# Substitutions in a minibinder against a GST C-terminal domain-containing protein

The target was a GST C-terminal domain-containing protein.

Target sequence: MNWLFWQMGGQGPMTGNFGHFFVYAPADKGAARDYGVARYGMETQRLCSVLDKHLEGKTYLVGEEYSVADMVVFPWANQVDTGYIHSPSSRTARDFLSFDKYKNIHAWMARIRSRPAVQRGLAVCTNGVGKPWLQ

Starting binder sequence: SIEEIVKGLSKEERSSIKYSLKFILTFAKEEAESKDEDSEELKKQAKKLYPILKEIYDALEEYD

Structure prediction before any mutation:
């Protein structure tokens, strides 16, 4: 599986659109907002199911070693787990998408989050700096 | 060309790619500069990936 293309062609666009409707779409777009949340939520769940099944019995996406494939896919999974809150209701994306059921994704994310370079990268990405890689 | 590909993307597609590139560029930089060393192969991959993705990010920024 070419994980860069999987992320750029599927995971990123579908998860990003879900986040747009779930968190940011204007309140006065009620029915369109609800449709977007449902439609892109279903696609996000489908992509999570693919990822979770692939990770069964594996340490990382490609093998036993953390690789650039994990760097590419992790940010969007992490955003679903921690980043999206439905602004009208304060419901989390984790709850809305039943994300906790993906046991292999959660184990995989825990392994990635334990890496010092990832911890530093996440800390820098959340401190308000627009281009953290230039710091 | 990167420029042609960028012109063919929707605003939402460009935004989602930039969002993911923010994290990937940051993780690649942190791995390339890491003193906590795991694998020299990972550092090498990160050092190779960084400039390629940075060029893509900058092209997306310029188009937007």
């Amino acid at each position: 599986m070419n994980w860069l293309f999987w992320q750029m062609g599927g995971q990123g666009p579908m998860t990003g659109n879900f986040g747009h409707f779930f968190v940011y779409a204007p309140a006065d777009k009620g029915a369109a907002r609800d449709y977007g949340v449902a439609r892109y939520g279903m696609e996000t769940q489908r992509l999570c199911s693919v990822l979770d099944k692939h990770l069964e019995g594996k340490t990382y996406l490609v093998g036993e070693e953390y690789s650039v494939a994990d760097m590419v896919v992790f940010p969007w999974a992490n955003q679903v787990d921690t980043g999206y809150i439905h602004s009208p209701s304060s419901r989390t994306a984790r709850d809305f998408l039943s994300f906790d059921k993906y046991k292999n994704i959660h184990a995989w994310m825990a392994r990635i989050r334990s890496r010092p370079a990832v911890q530093r990268g996440l800390a820098v990405c959340t401190n308000g700096v627009g281009k953290p890689w230039l710091q | 060309s990167i420029e042609e590909i960028v012109k063919g993307l929707s605003k939402e597609e460009r935004s989602s790619i930039k969002y993911s590139l923010k994290f990937i560029l940051t993780f690649a930089k942190e791995e390339a500069e890491s003193k906590d060393e795991d694998s020299e192969e990972l550092k090498k991959q990160a050092k190779k990936l960084y400039p390629i993705l940075k060029e893509i990010y900058d092209a997306l920024e310029e188009y937007d």

Every structure described here, and every gain, loss or lack of change in binding, was computed rather than measured.

## Ser16 to Ala, Leu25 to Asp, Leu49 to Phe

Within the binder, changing serine 16 to alanine, leucine 25 to aspartate and leucine 49 to phenylalanine decreased predicted affinity. Ala16 stayed against target Trp76, Asp25 hydrogen-bonded to the backbone of target Trp133, and Phe49 reached beyond target Val68 to Leu4 and Val72. However, binder Tyr19 lost target Trp76 and Gln79, which may have outweighed those gains. The starting design remained the parent, the best so far and the basis for further substitutions.

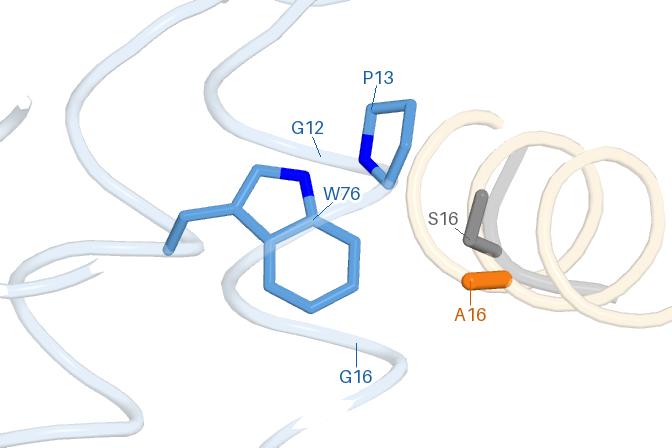
Serine 16 to alanine near target Trp76, with the old side chain gray, the new one orange and target residues blue. Throughout, dashed lines are the polar contacts of just the one model drawn; the text follows the consensus of the predictions, so the two can differ.

## Tyr19 to Phe, Leu25 to Met

For the design with tyrosine 19 to phenylalanine and leucine 25 to methionine, predicted binding strength grew. Lacking a hydroxyl, Phe19 traded a hydrogen bond to target Gln79 for packing against it, and kept target Trp76. Met25 only grazed target Trp133, where leucine had packed. A nonpolar ring apparently sufficed at position 19, though neither substitution could be credited alone. Both were carried forward.

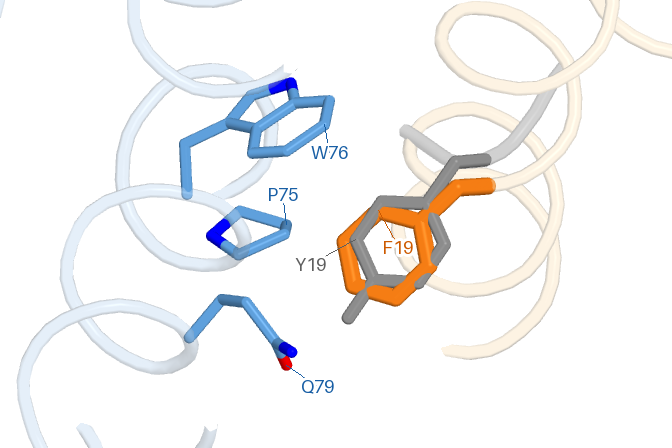
Tyrosine 19 to phenylalanine beside target Pro75, Trp76 and Gln79.

## Glu31 to Gln, Tyr50 to Ser

With glutamate 31 to glutamine and tyrosine 50 to serine, computed affinity diminished versus the parent. Neutral Gln31 hydrogen-bonded to target Tyr66 but gave up the salt bridge to target Arg115, while Ser50 lost tyrosine's faint contact with target Trp133. The binder shifted, taking its Ser16 and Phe19 off target Trp76. Either the missing charge or the missing ring could have been responsible.

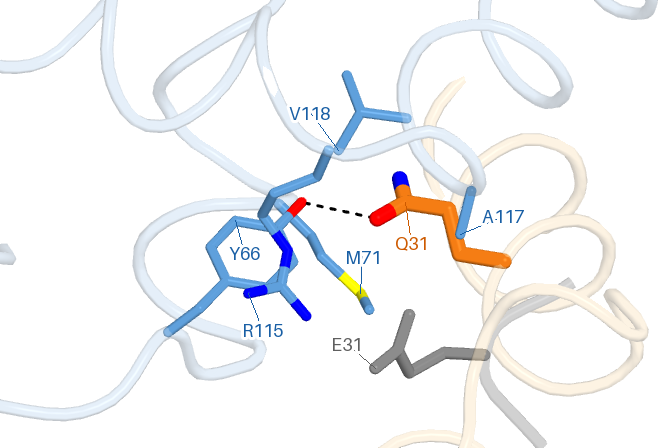
Glutamate 31 to glutamine among target Tyr66, Met71 and Arg115.

## Phe27 to Val

When phenylalanine 27 to valine was modeled, the complex was destabilized. The ring, on the binder's second helix, had filled a hydrophobic pocket formed by target Met71, Phe74, Pro75, Val118, Gly121 and Leu122. Valine reached only target Met71, Ala117 and Val118, and the binder moved. The short, branched side chain probably left too much of the pocket empty.

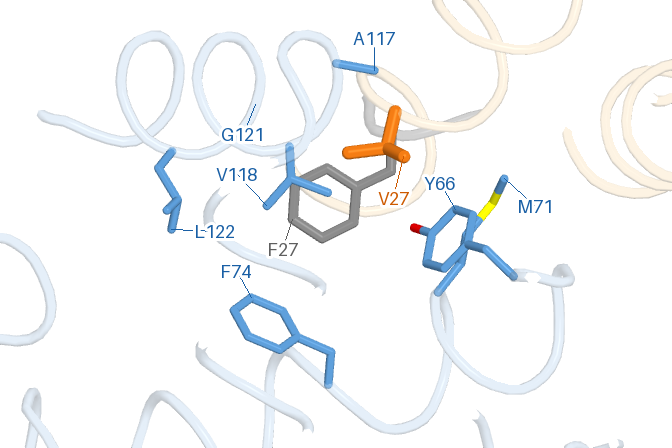
Phenylalanine 27 to valine among target Met71, Phe74, Val118 and Leu122.

## Tyr50 to Phe

In the presence of tyrosine 50 to phenylalanine, predicted binding appeared enhanced. On the binder's third helix, tyrosine had merely brushed target Trp133, whereas phenylalanine packed against it. A hydroxyl is costly to shield from water, so removing it may have let the rings settle together. This design became the parent.

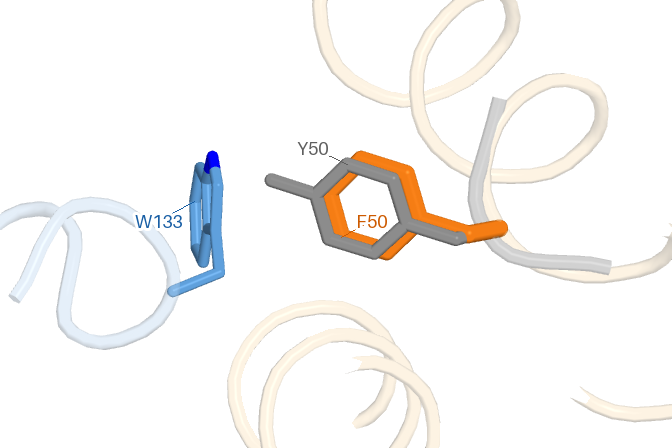
Tyrosine 50 to phenylalanine beside target Trp133.

## Ser16 to Asp, Glu30 to Ser

Changing serine 16 to aspartate and glutamate 30 to serine decreased the binder's predicted affinity. Asp16 kept target Trp76 and added Gly16. Ser30 exchanged the salt bridge with target Arg120 for a hydrogen bond to the backbone of target Ala117. Crowding a charge against tryptophan, or shortening the reach of position 30, may have been the cost.

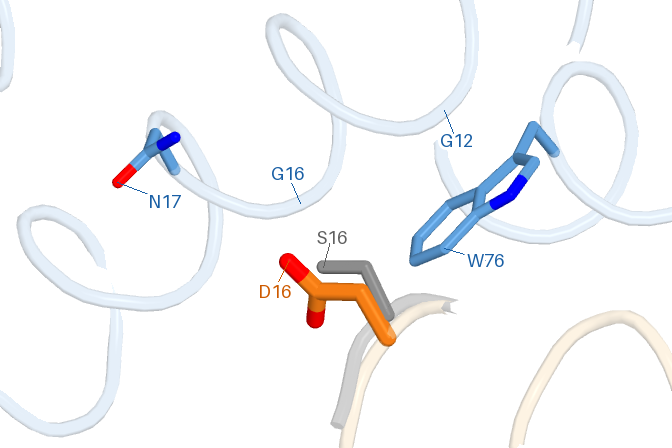
Serine 16 to aspartate near target Gly16, Asn17 and Trp76.

## Glu30 to Leu, Glu31 to Trp

For the design with glutamate 30 to leucine and glutamate 31 to tryptophan, predicted binding strength shrank sharply. Leu30 still touched target Arg120, and Trp31 lay against target Tyr66, Met71, Ala117 and Val118, but the salt bridges to target Arg120 and Arg115 were gone. Hydrophobic bulk seemed a poor replacement for polar partners along this charged edge.

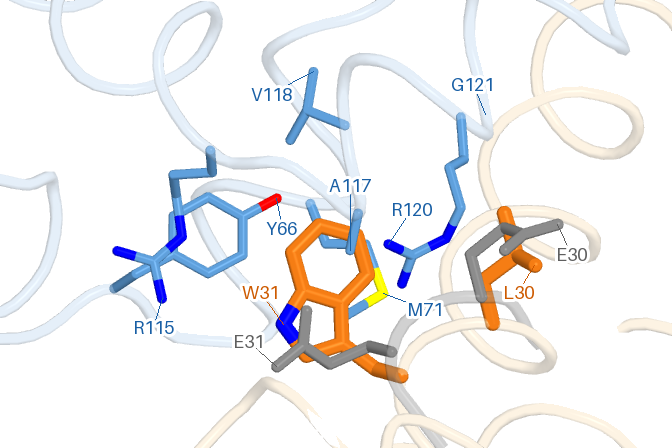
Glutamate 30 to leucine and glutamate 31 to tryptophan near target Arg115 and Arg120.

## Glu30 to Asn, Gln45 to Lys, Ala46 to Gly

With glutamate 30 to asparagine, glutamine 45 to lysine and alanine 46 to glycine, computed affinity fell far below the parent's. Asn30 left target Arg120 and hydrogen-bonded to the backbone of target Ala117. Binder positions 45 and 46 lost their light contacts around target Val68. Glycine's flexibility may also have weakened the third helix, an effect that contacts alone would not reveal.

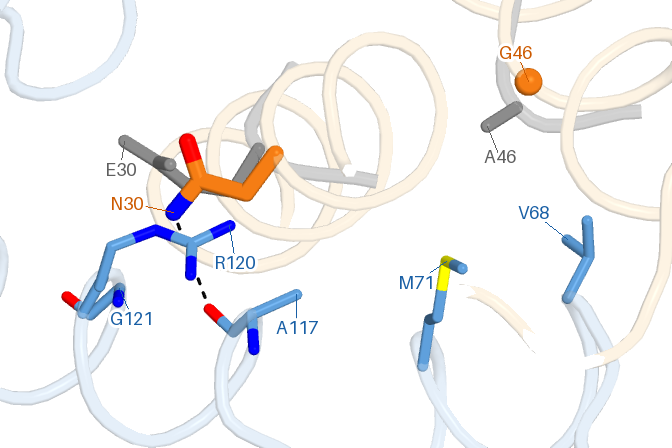
Glutamate 30 to asparagine and alanine 46 to glycine with target Val68, Ala117 and Arg120.

## Glu30 to Lys, Asp38 to Ser, Ile52 to Phe

When glutamate 30 to lysine, aspartate 38 to serine and isoleucine 52 to phenylalanine were modeled, the complex was stabilized. Lys30 lost the salt bridge to target Arg120 but still packed against it and Ala117, and hydrogen-bonded to the backbone of target Gln135. Ser38, in a loop, gave up a salt bridge to target Arg115. Phe52 reached target Leu4, where isoleucine had made no lasting contact.

Those particular salt bridges were therefore dispensable here, perhaps because the new contacts compensated. All three substitutions entered the parent.

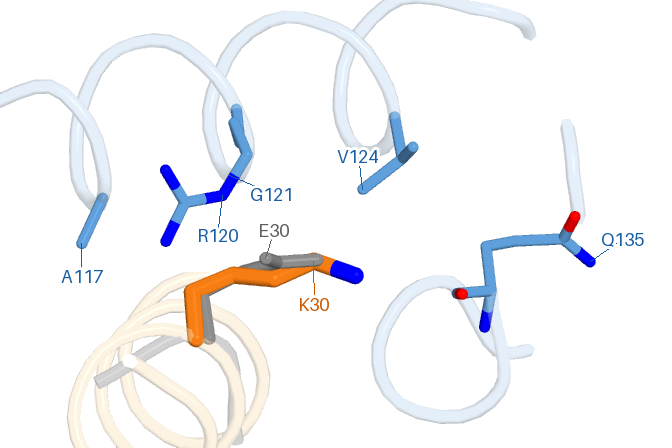
Glutamate 30 to lysine beside target Ala117, Arg120 and Gln135.

## Phe27 to Leu, Tyr63 to Leu

In the presence of phenylalanine 27 to leucine and tyrosine 63 to leucine, predicted binding appeared unaffected. Leu27 kept only target Met71 and Val118, and binder position 63 stayed off the interface. Leucine is longer than valine and better suited to a helix, which might explain why it was tolerated despite its reduced contacts. The parent was kept.

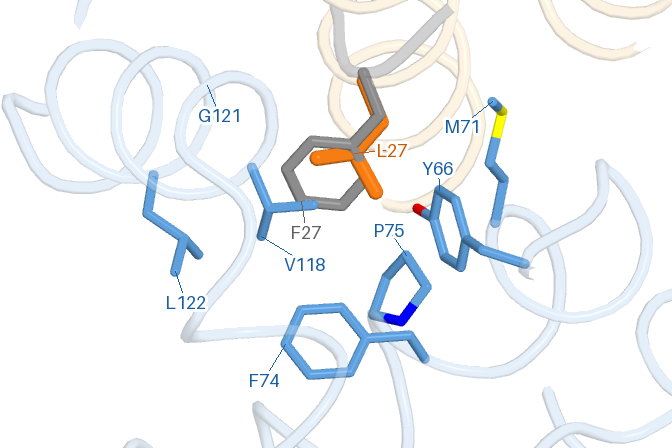
Phenylalanine 27 to leucine among target Met71, Phe74 and Val118.

## Ile24 to Trp, Lys29 to Phe

Within the binder, changing isoleucine 24 to tryptophan and lysine 29 to phenylalanine greatly decreased predicted affinity. Isoleucine had rested on target Met71 and Val72, while tryptophan kept Val72 and spread to Leu4, Gln7 and Met8. Binder position 29 only skimmed target Trp133 either way. Binder Glu31 lost target Met71 and binder Gln45 lost its hydrogen bond to target Val68, suggesting that the large indole disturbed the surrounding fit.

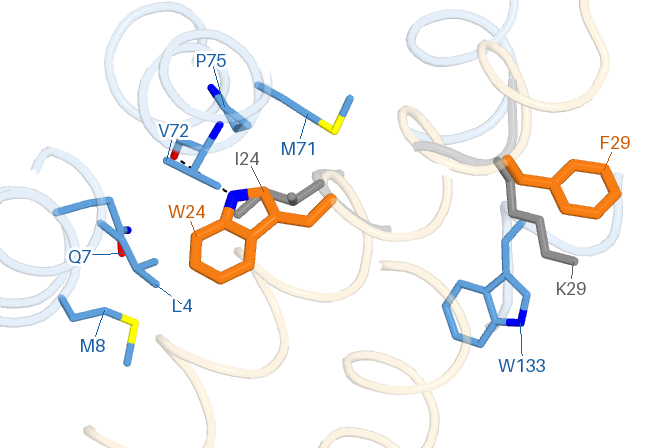
Isoleucine 24 to tryptophan and lysine 29 to phenylalanine with target Met8, Val72 and Trp133.

## Tyr57 to Gln

For the tyrosine 57 to glutamine design, predicted binding strength shrank steeply. Tyrosine had packed against target Trp133, but glutamine found no stable partner, and binder Lys22 also lost target Pro132 and Trp133. Because this substitution came alone, it pointed to the ring as an important support for the packing around that tryptophan.

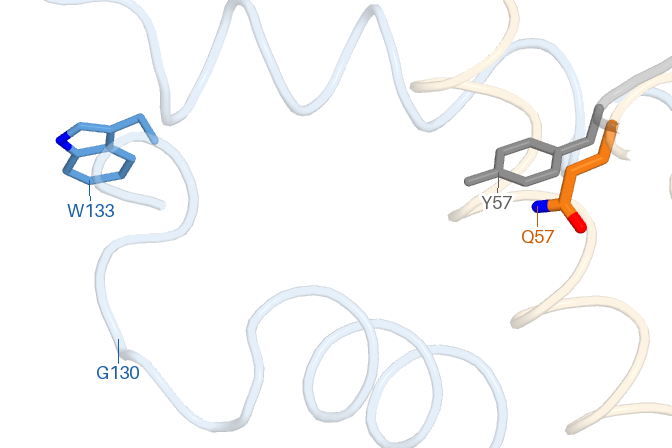
Tyrosine 57 to glutamine near target Gly130 and Trp133.

## Phe19 to Leu, Glu31 to Arg, Phe52 to Tyr

With phenylalanine 19 to leucine, glutamate 31 to arginine and phenylalanine 52 to tyrosine, computed affinity diminished greatly versus the parent. The binder could not be placed reliably, so there were no new contacts to interpret. In the parent, Phe19 had met target Trp76 and Gln79, Glu31 target Arg115, and Phe52 target Leu4. Repulsion between binder Arg31 and target Arg115 was one possible cause.

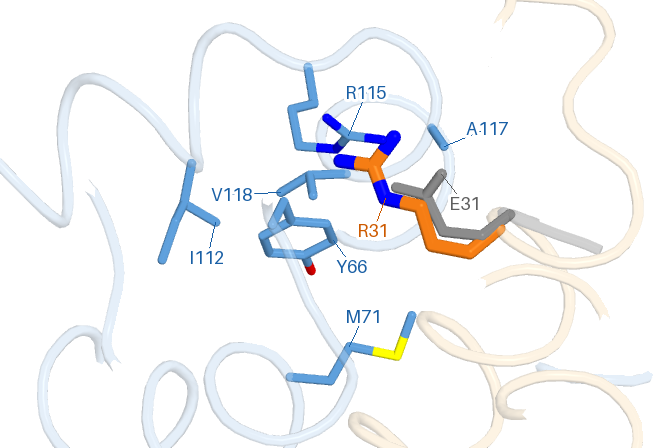
Glutamate 31 to arginine near target Tyr66 and Arg115, with the variant laid onto the parent's pose.

## Lys22 to Val

When lysine 22 to valine was modeled, the complex was essentially unaffected. Valine preserved packing with target Pro132 and Trp133 and added Gly128, which binder Phe19 and Phe23 now touched too. Lysine's hydrocarbon stem had probably mattered more here than its charge. The substitution was not carried forward.

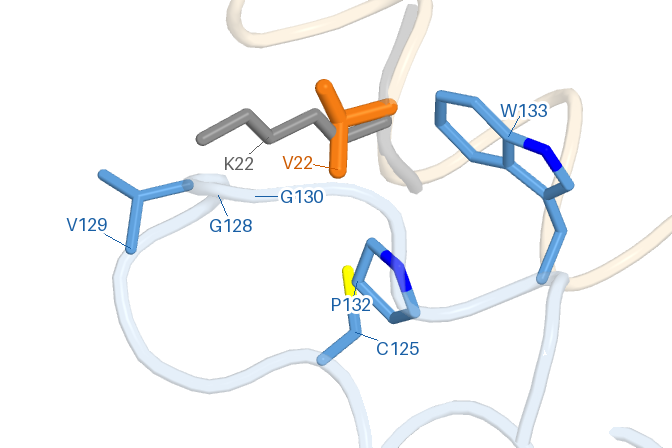
Lysine 22 to valine beside target Gly128, Pro132 and Trp133.

## Phe23 to Tyr

In the presence of phenylalanine 23 to tyrosine, predicted binding appeared unchanged. Both rings lay against target Pro75, Leu122 and Cys125. The site seemed to have room for a hydroxyl without offering it a hydrogen bond, and the parent kept phenylalanine.

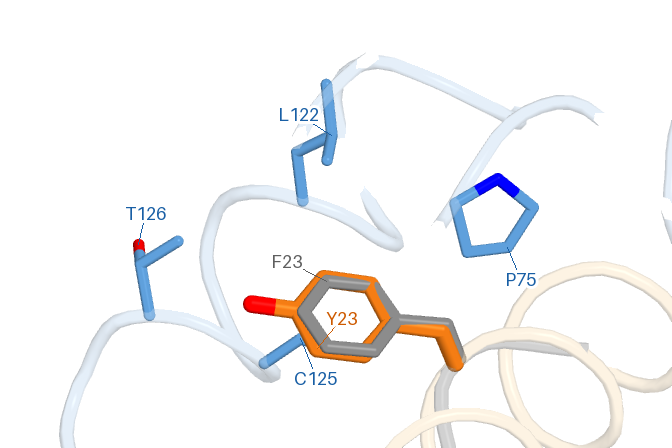
Phenylalanine 23 to tyrosine among target Pro75, Leu122 and Cys125.

## Glu13 to Arg, Glu31 to Asp

Changing glutamate 13 to arginine and glutamate 31 to aspartate did not appreciably alter predicted affinity. Arg13 gained a contact with target Pro13. The shorter Asp31 lost target Tyr66 and Ala117 but held Met71 and the salt bridge to Arg115, suggesting that charge mattered more than length at this position. Neither substitution was adopted.

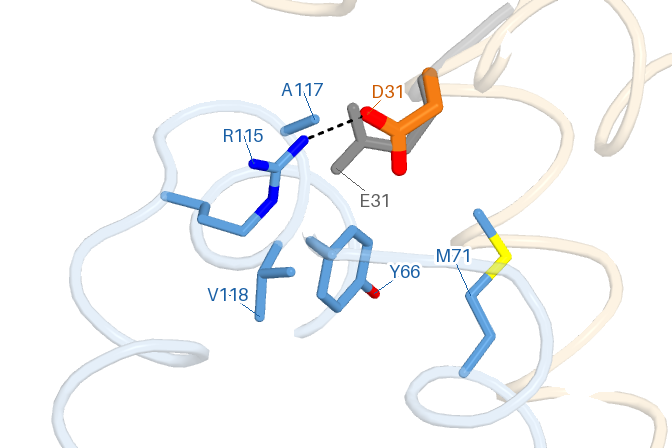
Glutamate 31 to aspartate beside target Met71 and Arg115.

## Ser20 to Tyr, Met25 to Lys, Tyr63 to Leu

With serine 20 to tyrosine, methionine 25 to lysine and tyrosine 63 to leucine, computed affinity diminished versus the parent. Tyr20 swapped serine's hydrogen bond to target Gln7 for one to Tyr84 and spread over target Gly12, Pro75, Trp76 and Gln79. Binder Ser16 and Phe19 lost target Trp76, possibly crowded out by the new ring. Lys25 still met target Trp133, and Leu63 remained outside the interface.

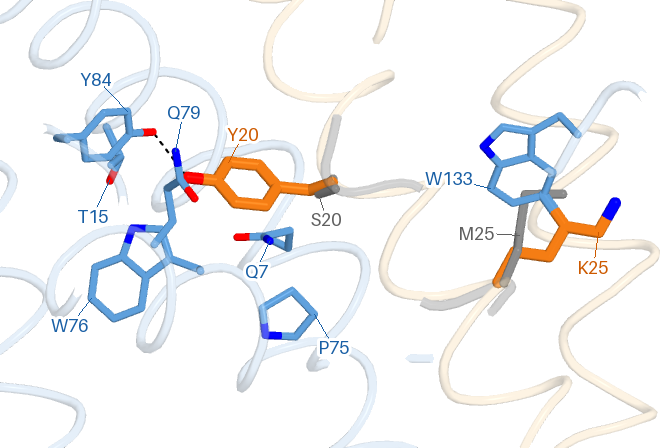
Serine 20 to tyrosine and methionine 25 to lysine with target Trp76, Tyr84 and Trp133.

## Phe19 to Glu, Glu31 to Leu

When phenylalanine 19 to glutamate and glutamate 31 to leucine were modeled, the complex was strongly destabilized. Glu19 left target Trp76 and Gln79 for Trp133. Leu31 preserved packing with target Tyr66, Met71 and Ala117 but could not pair with Arg115. Every design lacking an acid at position 31 had fared worse, although each also carried another substitution, here the loss of a well-packed ring.

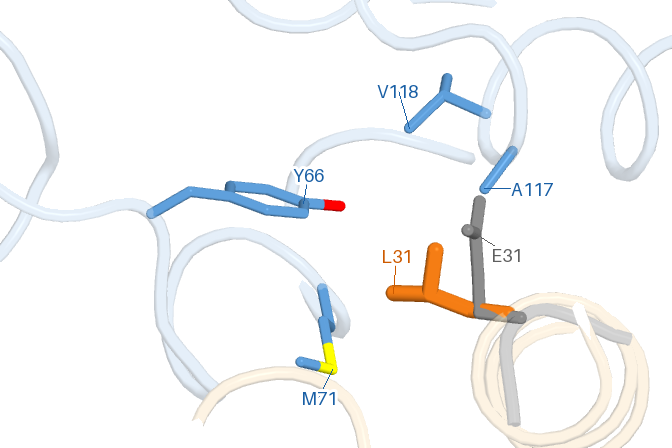
Glutamate 31 to leucine near target Tyr66, Met71 and Ala117, with the parent laid onto the new pose.

## The final design and what the target favors

The best design, predicted to bind far better than the start, was: SIEEIVKGLSKEERSSIKFSLKFIMTFAKKEAESKDESSEELKKQAKKLFPFLKEIYDALEEYD

It combined tyrosine 19 to phenylalanine, leucine 25 to methionine, glutamate 30 to lysine, aspartate 38 to serine, tyrosine 50 to phenylalanine and isoleucine 52 to phenylalanine. Its interface, built mainly from the second and third helices, was modeled with confidence.

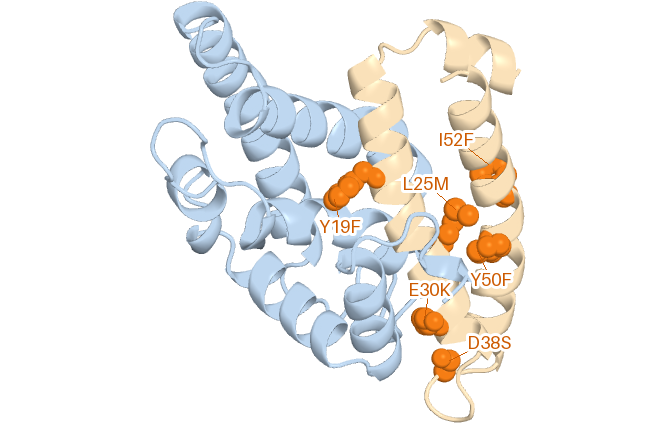
The final complex, with the target pale blue, the binder pale orange and side chains that differ from the start as orange spheres.

The predictions favored a hydrophobic core on the binder's second helix: a ring at position 23 against target Pro75, Leu122 and Cys125, and phenylalanine or leucine at 27 against target Met71 and Val118. Around it, they favored aromatic partners for the target's tryptophans, with binder Phe19 at Trp76 and binder Phe50 and Tyr57 at Trp133. They also favored an acid at binder position 31, facing target Arg115. Binder Lys30, Ser38 and Phe52 were supported only as a group.

The clearest things to avoid in the binder were shrinking position 27 to valine and removing the ring at 57. Designs with several substitutions argued more tentatively against bulky rings at 20 and 24, acids at 16 and 19, glycine at 46, and losing the negative charge at 31.